The target is cytidine deaminase from Gammaproteobacteria.

Target sequence: MSTLSSTDAQALLSAAEQVIQNAYEPYSHYPVGAAILLGDNSVVTGVNVENAAYPSGICAERVAIGNAVSQGKKDFKAIAVYSPKGDISPCGMCRQTISEFGPDITLVFKWQGEIRQLPISELLPFSFSNETMGKDN

Starting minibinder sequence: GFREEFRELMEEALYYLEEEGDYEAAEYVYNQIEELAEEFEEEYGGEYDDEESYFMYQMMQFLEYLYFYIYQ

The two are predicted to dock like this:
């Protein structure tokens, strides 16, 4: 697992930022953008899409993953998440979805004024697996 | 306030899911969190500052988490 250069991490966050205006967030008013750096160094993005039935919403990271997979791309180097309204890190369901594609995917996000980079494996000790729901607790 | 109540409900829901495996009790708490989110929206009329927007977002994300856990 390797981190991105400072320049590359900032570029990925900027890609996530550039799609923010497309977010559909009428319930929280909290727009989130995501950007995936693929193994071929191309970038795909996603934004959150909320729903009146709250659990039917789709987080920005899952939208970006669906976008990438729909293009036949499943080799993810890094995933950035961004909100103009404050600090954000990948949500619980997004952590689960991301981990399906590998434990070494680098997560990139801003936290307390700093760009943070961590592998998904370090942020997913808690997941929505059956092992989490009744065996390890 | 709303944030303290959410924290208490979240802890209760996780206890039922992770410690007890009691999905009926967890579903009851799920409904309470959904009601809390509705009350928050009514109280503020959807006019949120950034911290309130983030809080509403958190409740919605946790409801999504619980939904998948309870109804899978």
């Amino acid at each position: 697992m390797s981190t991105l250069s400072s320049t590359d991490a900032q570029a990925l966050l900027s890609a996530a930022e550039q799609v923010i205006q497309n977010a559909y967030e009428p319930y929280s008013h909290y727009p989130v953008g995501a950007a995936i750096l693929l193994g071929d160094n191309s970038v795909v993005t996603g934004v959150n899409v909320e729903n009146a039935a709250y659990p039917s919403g789709i987080c920005a990271e899952r939208v970006a993953i669906g976008n990438a997979v729909s293009q036949g791309k499943k080799d993810f180097k890094a995933i950035a998440v961004y909100s103009p309204k404050g600090d954000i890190s990948p949500c619980g369901m997004c952590r689960q979805t991301i981990s399906e594609f590998g434990p070494d995917i680098t997560l990139v996000f801003k936290w307390q004024g700093e760009i943070r980079q961590l592998p998904i494996s370090e942020l997913l000790p808690f997941s929505f697996s059956n092992e989490t729901m009744g065996k390890d607790n | 306030g709303f944030r303290e109540e959410f924290r208490e409900l979240m802890e209760e829901a996780l206890y039922y899911l992770e410690e007890e495996g009691d999905y009926e009790a967890a579903e009851y708490v799920y409904n309470q969190i959904e009601e809390l989110a509705e009350e928050f929206e009514e109280e503020y009329g959807g006019e949120y500052d950034d911290e309130e927007s983030y809080f509403m977002y958190q409740m919605m994300q946790f409801l999504e988490y619980l939904y998948f856990y309870i109804y899978q």

All structures and effects on binding described here come from computational prediction, not measurement.

The first step mutates the binder with S53H, M56Y, Y67V and Y69I. Initially, S53 hydrogen-bonds to target S28 and K85, M56 contacts target S28 and Y54, Y67 meets target P55, and Y69 has no regular partner. The predicted consequence is much worse binding. No reliable bound arrangement emerges, so contacts cannot identify the cause.

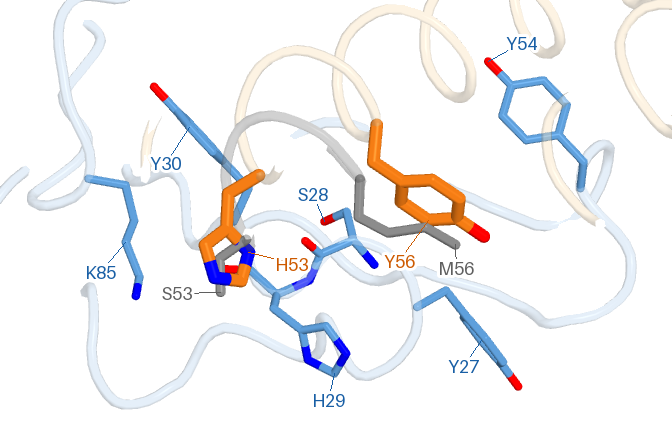
S53H and M56Y near target S28, Y30, Y54 and K85, with old side chains gray, new ones orange and target residues blue. Dashes in these pictures mark polar contacts in a single prediction; the discussion ignores those that don't recur across predictions.

Step 2 makes E18F and M60R, where E18 contacts target F126 and M60 lies against target Y27, E50 and Y54. Against the working design, still the starting sequence, predicted binding is equivalent. F18 loses its contact, while R60 hydrogen-bonds to the target N51 backbone and the binder shifts. Losses and gains may cancel.

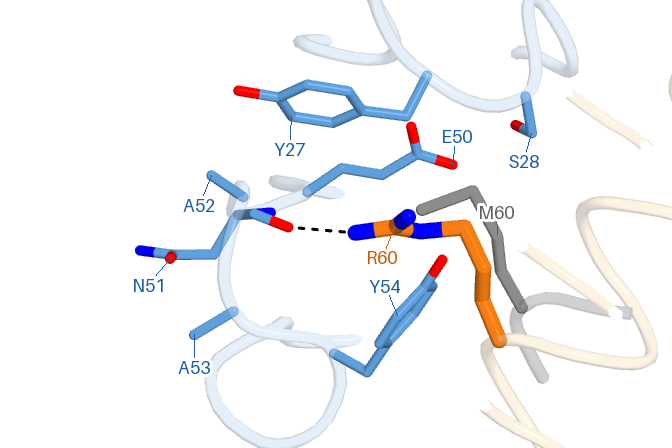
M60R near target Y27, E50, N51 and Y54.

Step 3 combines S53N and M60V, at the sites just described, with F68Y, whose original ring touches target M93. Carrying these, the binder probably binds far more weakly than the working design. Its placement becomes uncertain, leaving the loss unexplained.

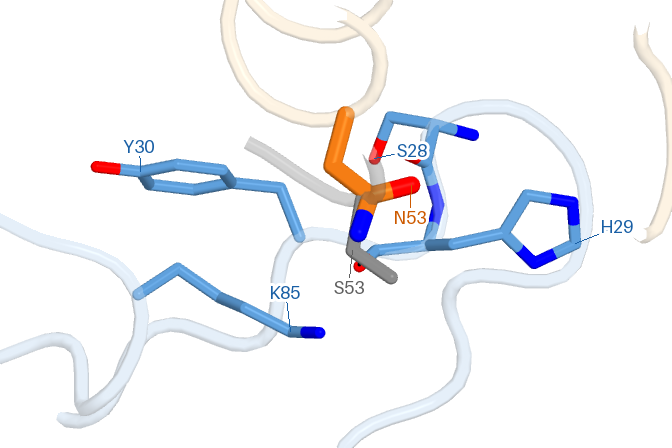
S53N near target S28, H29, Y30 and K85.

Step 4 tests Q61H, E64D and Y69F. Q61 contacts target C91, E64 forms a salt bridge with target R62, and Y69 is unengaged. Assessed computationally, the variant underperforms the working design. D64 keeps the bridge, H61 adds target C59 and F69 reaches target Q96, so the contacts offer no clear reason.

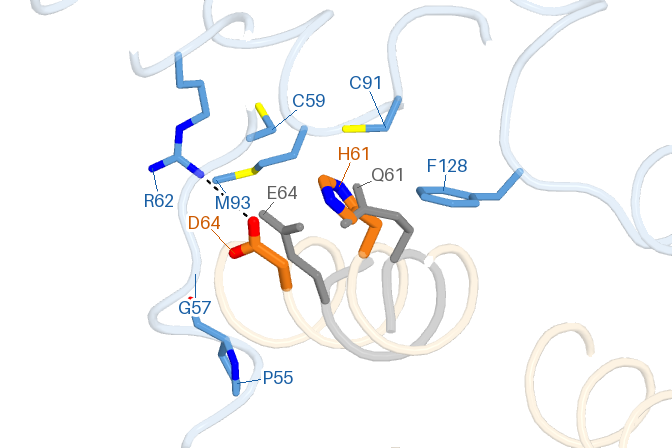
E64D and Q61H near target C59, R62, C91 and M93.

Step 5 introduces G46D and E64V. Loop residue G46 grazes target H29, and E64 touches target M93 alongside its salt bridge. With these modifications, predicted affinity rises, and both are kept. D46 has no lasting contact, while V64 rests against target P55 and M93. Nonpolar packing may outweigh the lost bridge, although neither mutation is tested alone.

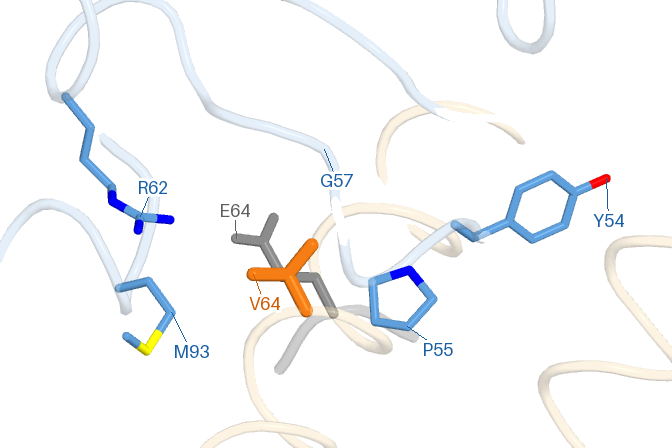
E64V near target P55, R62 and M93.

Step 6 makes F6Y, Y48L and Q61L. F6 contacts target M133, Y48 hydrogen-bonds to the target Y27 backbone, and Q61 brushes target C91. In silico, these should leave affinity essentially unaltered. Y6 moves to target T132, L61 meets target C91, and L48 retains target S28 and H29 without the hydrogen bond, which appears dispensable.

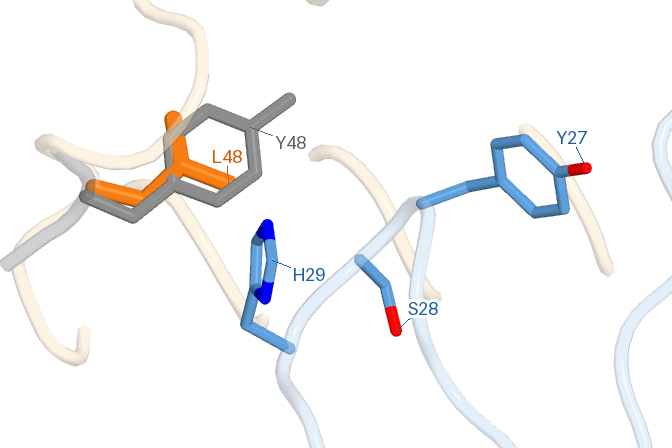
Y48L near target Y27, S28 and H29.

Step 7 brings M10R, F62A and V64Q. M10 touches target M133, F62 target F128, and V64 target P55 and M93. The computed result is improved binding, and all three carry forward. R10 forms a salt bridge with target E131, and A62 loses contact. Q64 preserves valine's packing and hydrogen-bonds to target R62 and the target G57 backbone, suggesting that an amide suits this partly polar site.

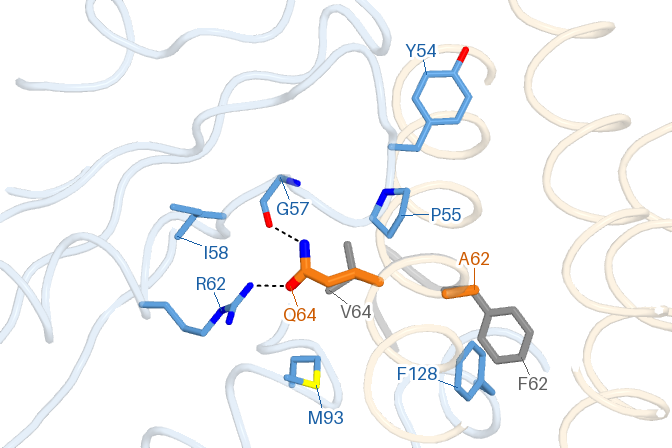
V64Q and F62A near target P55, G57, R62, M93 and F128.

Step 8 makes E38R and L63I, replacing two residues that touch target Y54. Relative to the working design, predicted binding is stronger, and both are retained. R38 adds a hydrogen bond to the target A52 backbone, while branched I63 spans target Y54 and P55. Either could improve the fit, even as Q64 leaves target P55.

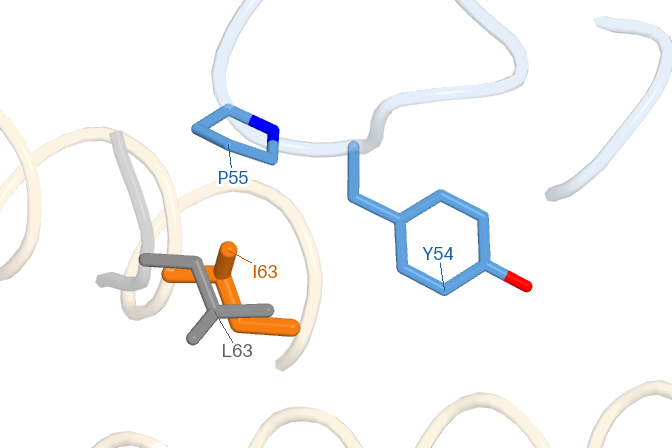
L63I beside target Y54 and P55.

Step 9 tests Y54A and A62F. Binder Y54 leans on target Y30, and A62 has no persistent partner. With this pair, the binder probably binds no differently from the working design. A54 still reaches target Y30 and F62 stays unengaged, so neither ring seems necessary.

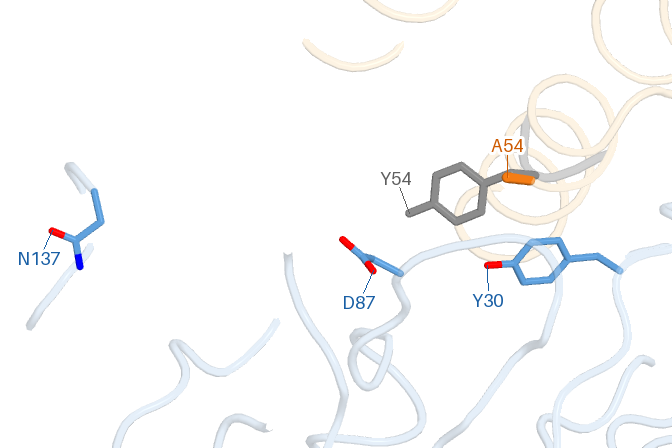
Binder Y54A near target Y30, D87 and N137.

Step 10 introduces Y48V and Q64K. Y48 hydrogen-bonds to target Y27, and Q64 to target G57 and R62. In the prediction, the variant performs like the working design. Those bonds vanish, but V48 contacts target H29 and K64 lies along target P55 and G57, perhaps compensating through packing.

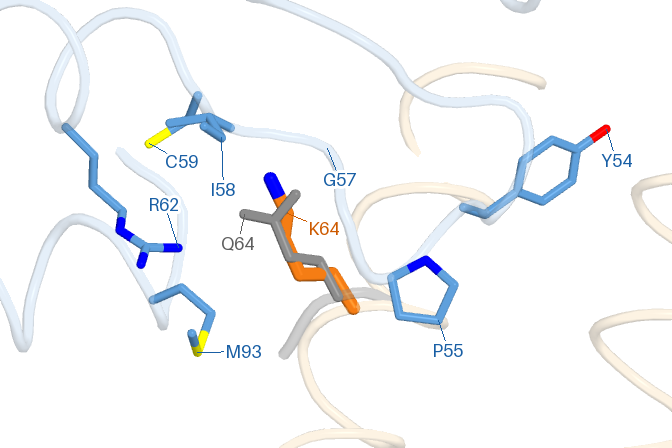
Q64K near target P55, G57 and R62.

Step 11 makes Q61A and F68W. Q61 only skims target C59 and C91, while F68 rests on target M93. Through these changes, modelled affinity holds steady. A61 grazes target C91 and W68 keeps target M93, suggesting some tolerance of size at both positions.

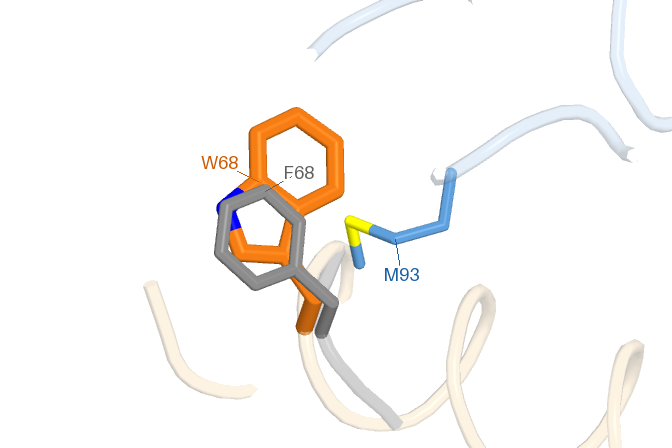
F68W beside target M93.

Step 12 combines E41K, Y48T, Y54A and M60L. E41 brushes target Y27 and Y54, Y48 contacts target residues 27–29, binder Y54 meets target Y30, and M60 touches target Y27, E50 and Y54. In silico, the set should raise affinity, and it joins the working design. K41 hydrogen-bonds to target H29 and the target P26 backbone, and the T48 backbone bonds to target K85, which loses its salt bridge to binder D50. A54 keeps its contact, and L60 retains target E50 and Y54. The new bonds to target loops plausibly contribute.

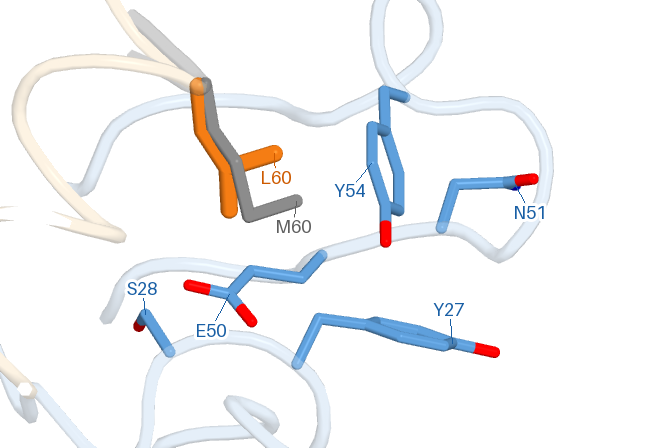
M60L near target Y27, E50 and Y54.

Step 13 tests R7M, R10S, E34W and Y65L. Neither arginine now has a stable contact, E34 grazes target P55, and Y65 sits against target G92. The predicted consequence is worse binding. M7 reaches target M133, S10 target F128, W34 target residues 53–55, and L65 target F126 and F128. This extra packing may not repay the accompanying loss of the bond between R38 and target A52.

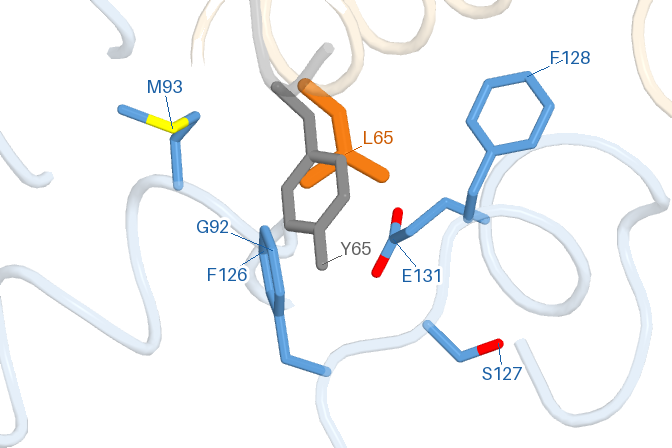
Y65L near target G92, F126 and F128.

Step 14 makes D50E and Y67I, where D50 contacts target K85 and Y67 target P55. Compared with the working design, computed binding is weaker. Both replacements keep their partners, but S53 loses a hydrogen bond to the target H29 backbone, a possible indirect cost.

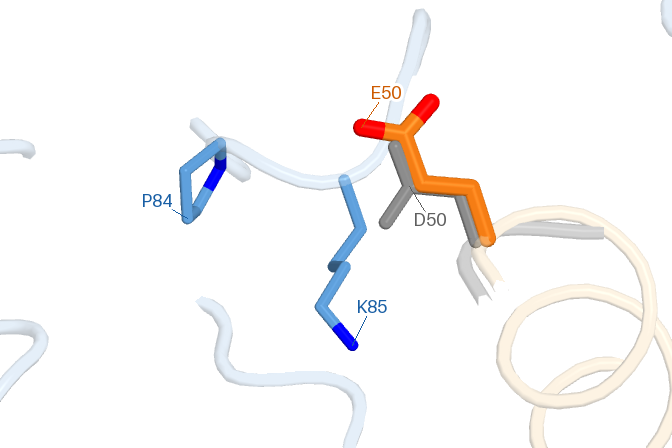
D50E beside target P84 and K85.

Step 15 introduces A37E and D50L. A37 sits against target Y54, and D50 against target K85. Carrying both, the binder is expected to bind far more weakly. E37 hydrogen-bonds to target Y54 and L50 keeps its neighbor, but the binder shifts, and R38 and K41 lose their bonds to the target backbone. Glutamate may be too large for the space alanine occupies.

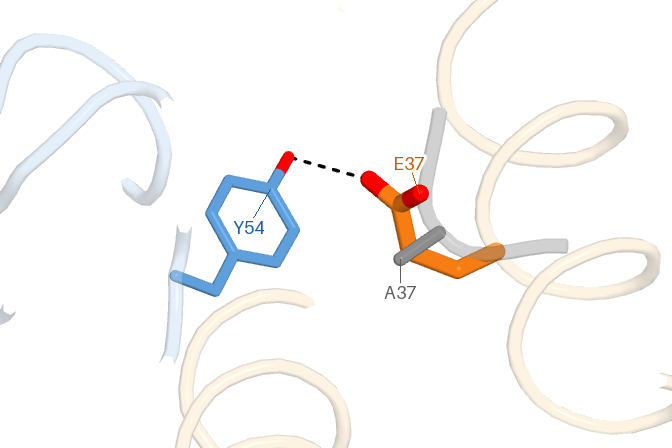
A37E beside target Y54.

Step 16 tests E18S and F68E. E18 lightly touches target F126, and F68 contacts target M93. On computational assessment, the variant roughly matches the working design. S18 settles against target F126, while E68 exchanges nonpolar packing for a salt bridge with target R62, possibly an even trade.

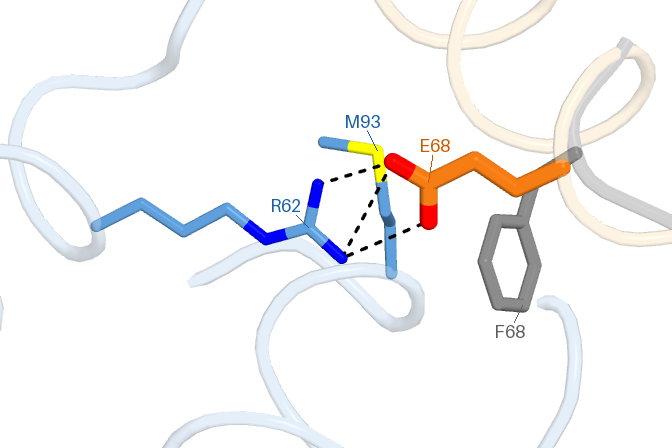
F68E near target R62 and M93.

Step 17 makes Y30V, G45S and I63F. Binder Y30 grazes target P55, G45 grazes target H29, and I63 contacts target Y54 and P55. With these modifications, predicted affinity falls sharply. V30 loses contact, while S45 and F63 keep the same neighbors. The contacts hardly explain so large a drop, though the F63 ring may crowd the site.

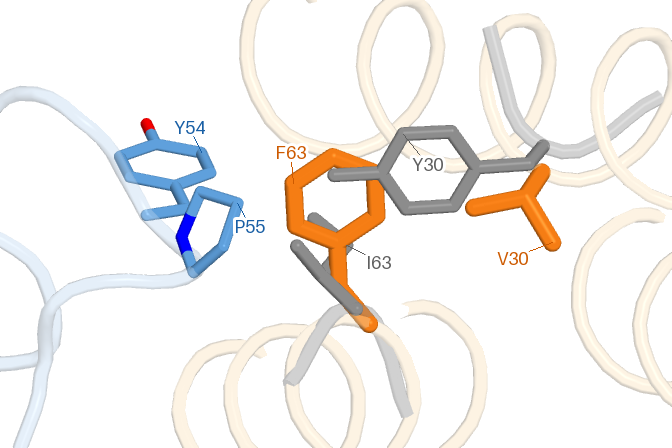
Binder I63F and Y30V near target Y54 and P55.

Step 18 pairs R7Y with S53L. R7 is unengaged, whereas S53 hydrogen-bonds to target K85 and the backbones of target S28 and H29. In silico, the pair should lower affinity. Y7 finds no partner, L53 touches target H29 and K85 without hydrogen bonds, and the binder shifts. Loss of the serine hydroxyl is the likely reason.

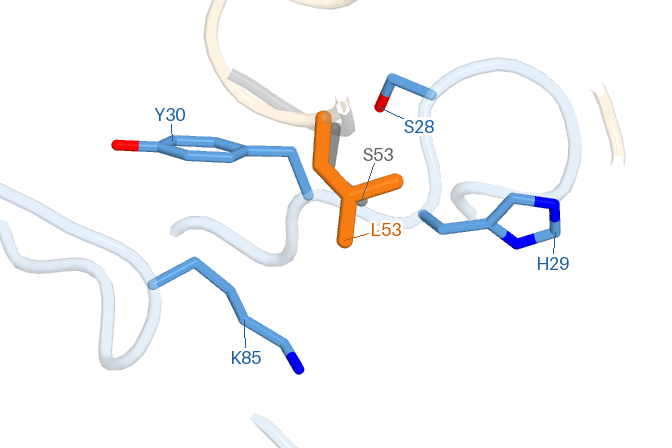
S53L near target S28, H29, Y30 and K85.

The best design is the one from step 12, predicted to bind far better than the start, with a confidently modelled interface. It carries M10R, E38R, E41K, G46D, Y48T, Y54A, M60L, F62A, L63I and E64Q.

Final sequence: GFREEFRELREEALYYLEEEGDYEAAEYVYNQIEELAREFKEEYGDETDDEESAFMYQMLQAIQYLYFYIYQ

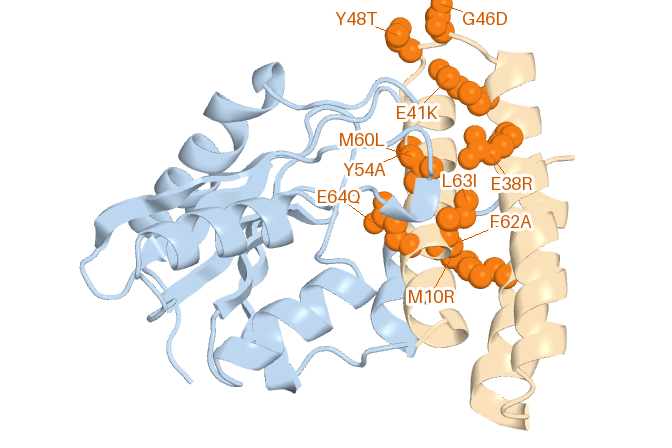
The final complex, with the target pale blue, the binder pale orange and side chains that differ from the start as orange spheres.

For this target, the predictions favor an interface carried by the binder's third helix and supported by its second. Around target Y54 and P55, they favor a small residue at binder position 37 and aliphatic side chains at 60 and 63. Serine at 53, arginine at 38 and lysine at 41 supply hydrogen bonds to the target backbone. Position 64 suits a long polar side chain that can also pack, such as glutamine or lysine. Binder Y57, never varied, covers target Y30, V32 and I88, while binder positions 48, 54 and 68 accept varied chemistry.

The predictions disfavor sets that enlarge binder residues 37 or 53, put an aromatic ring at 63, or replace D50, Y65 or Y67. Because mutations always come in groups, each positional preference is an inference. Overall, keeping the hydrogen bonds from positions 38, 41 and 53 appears more valuable than simply adding contacts.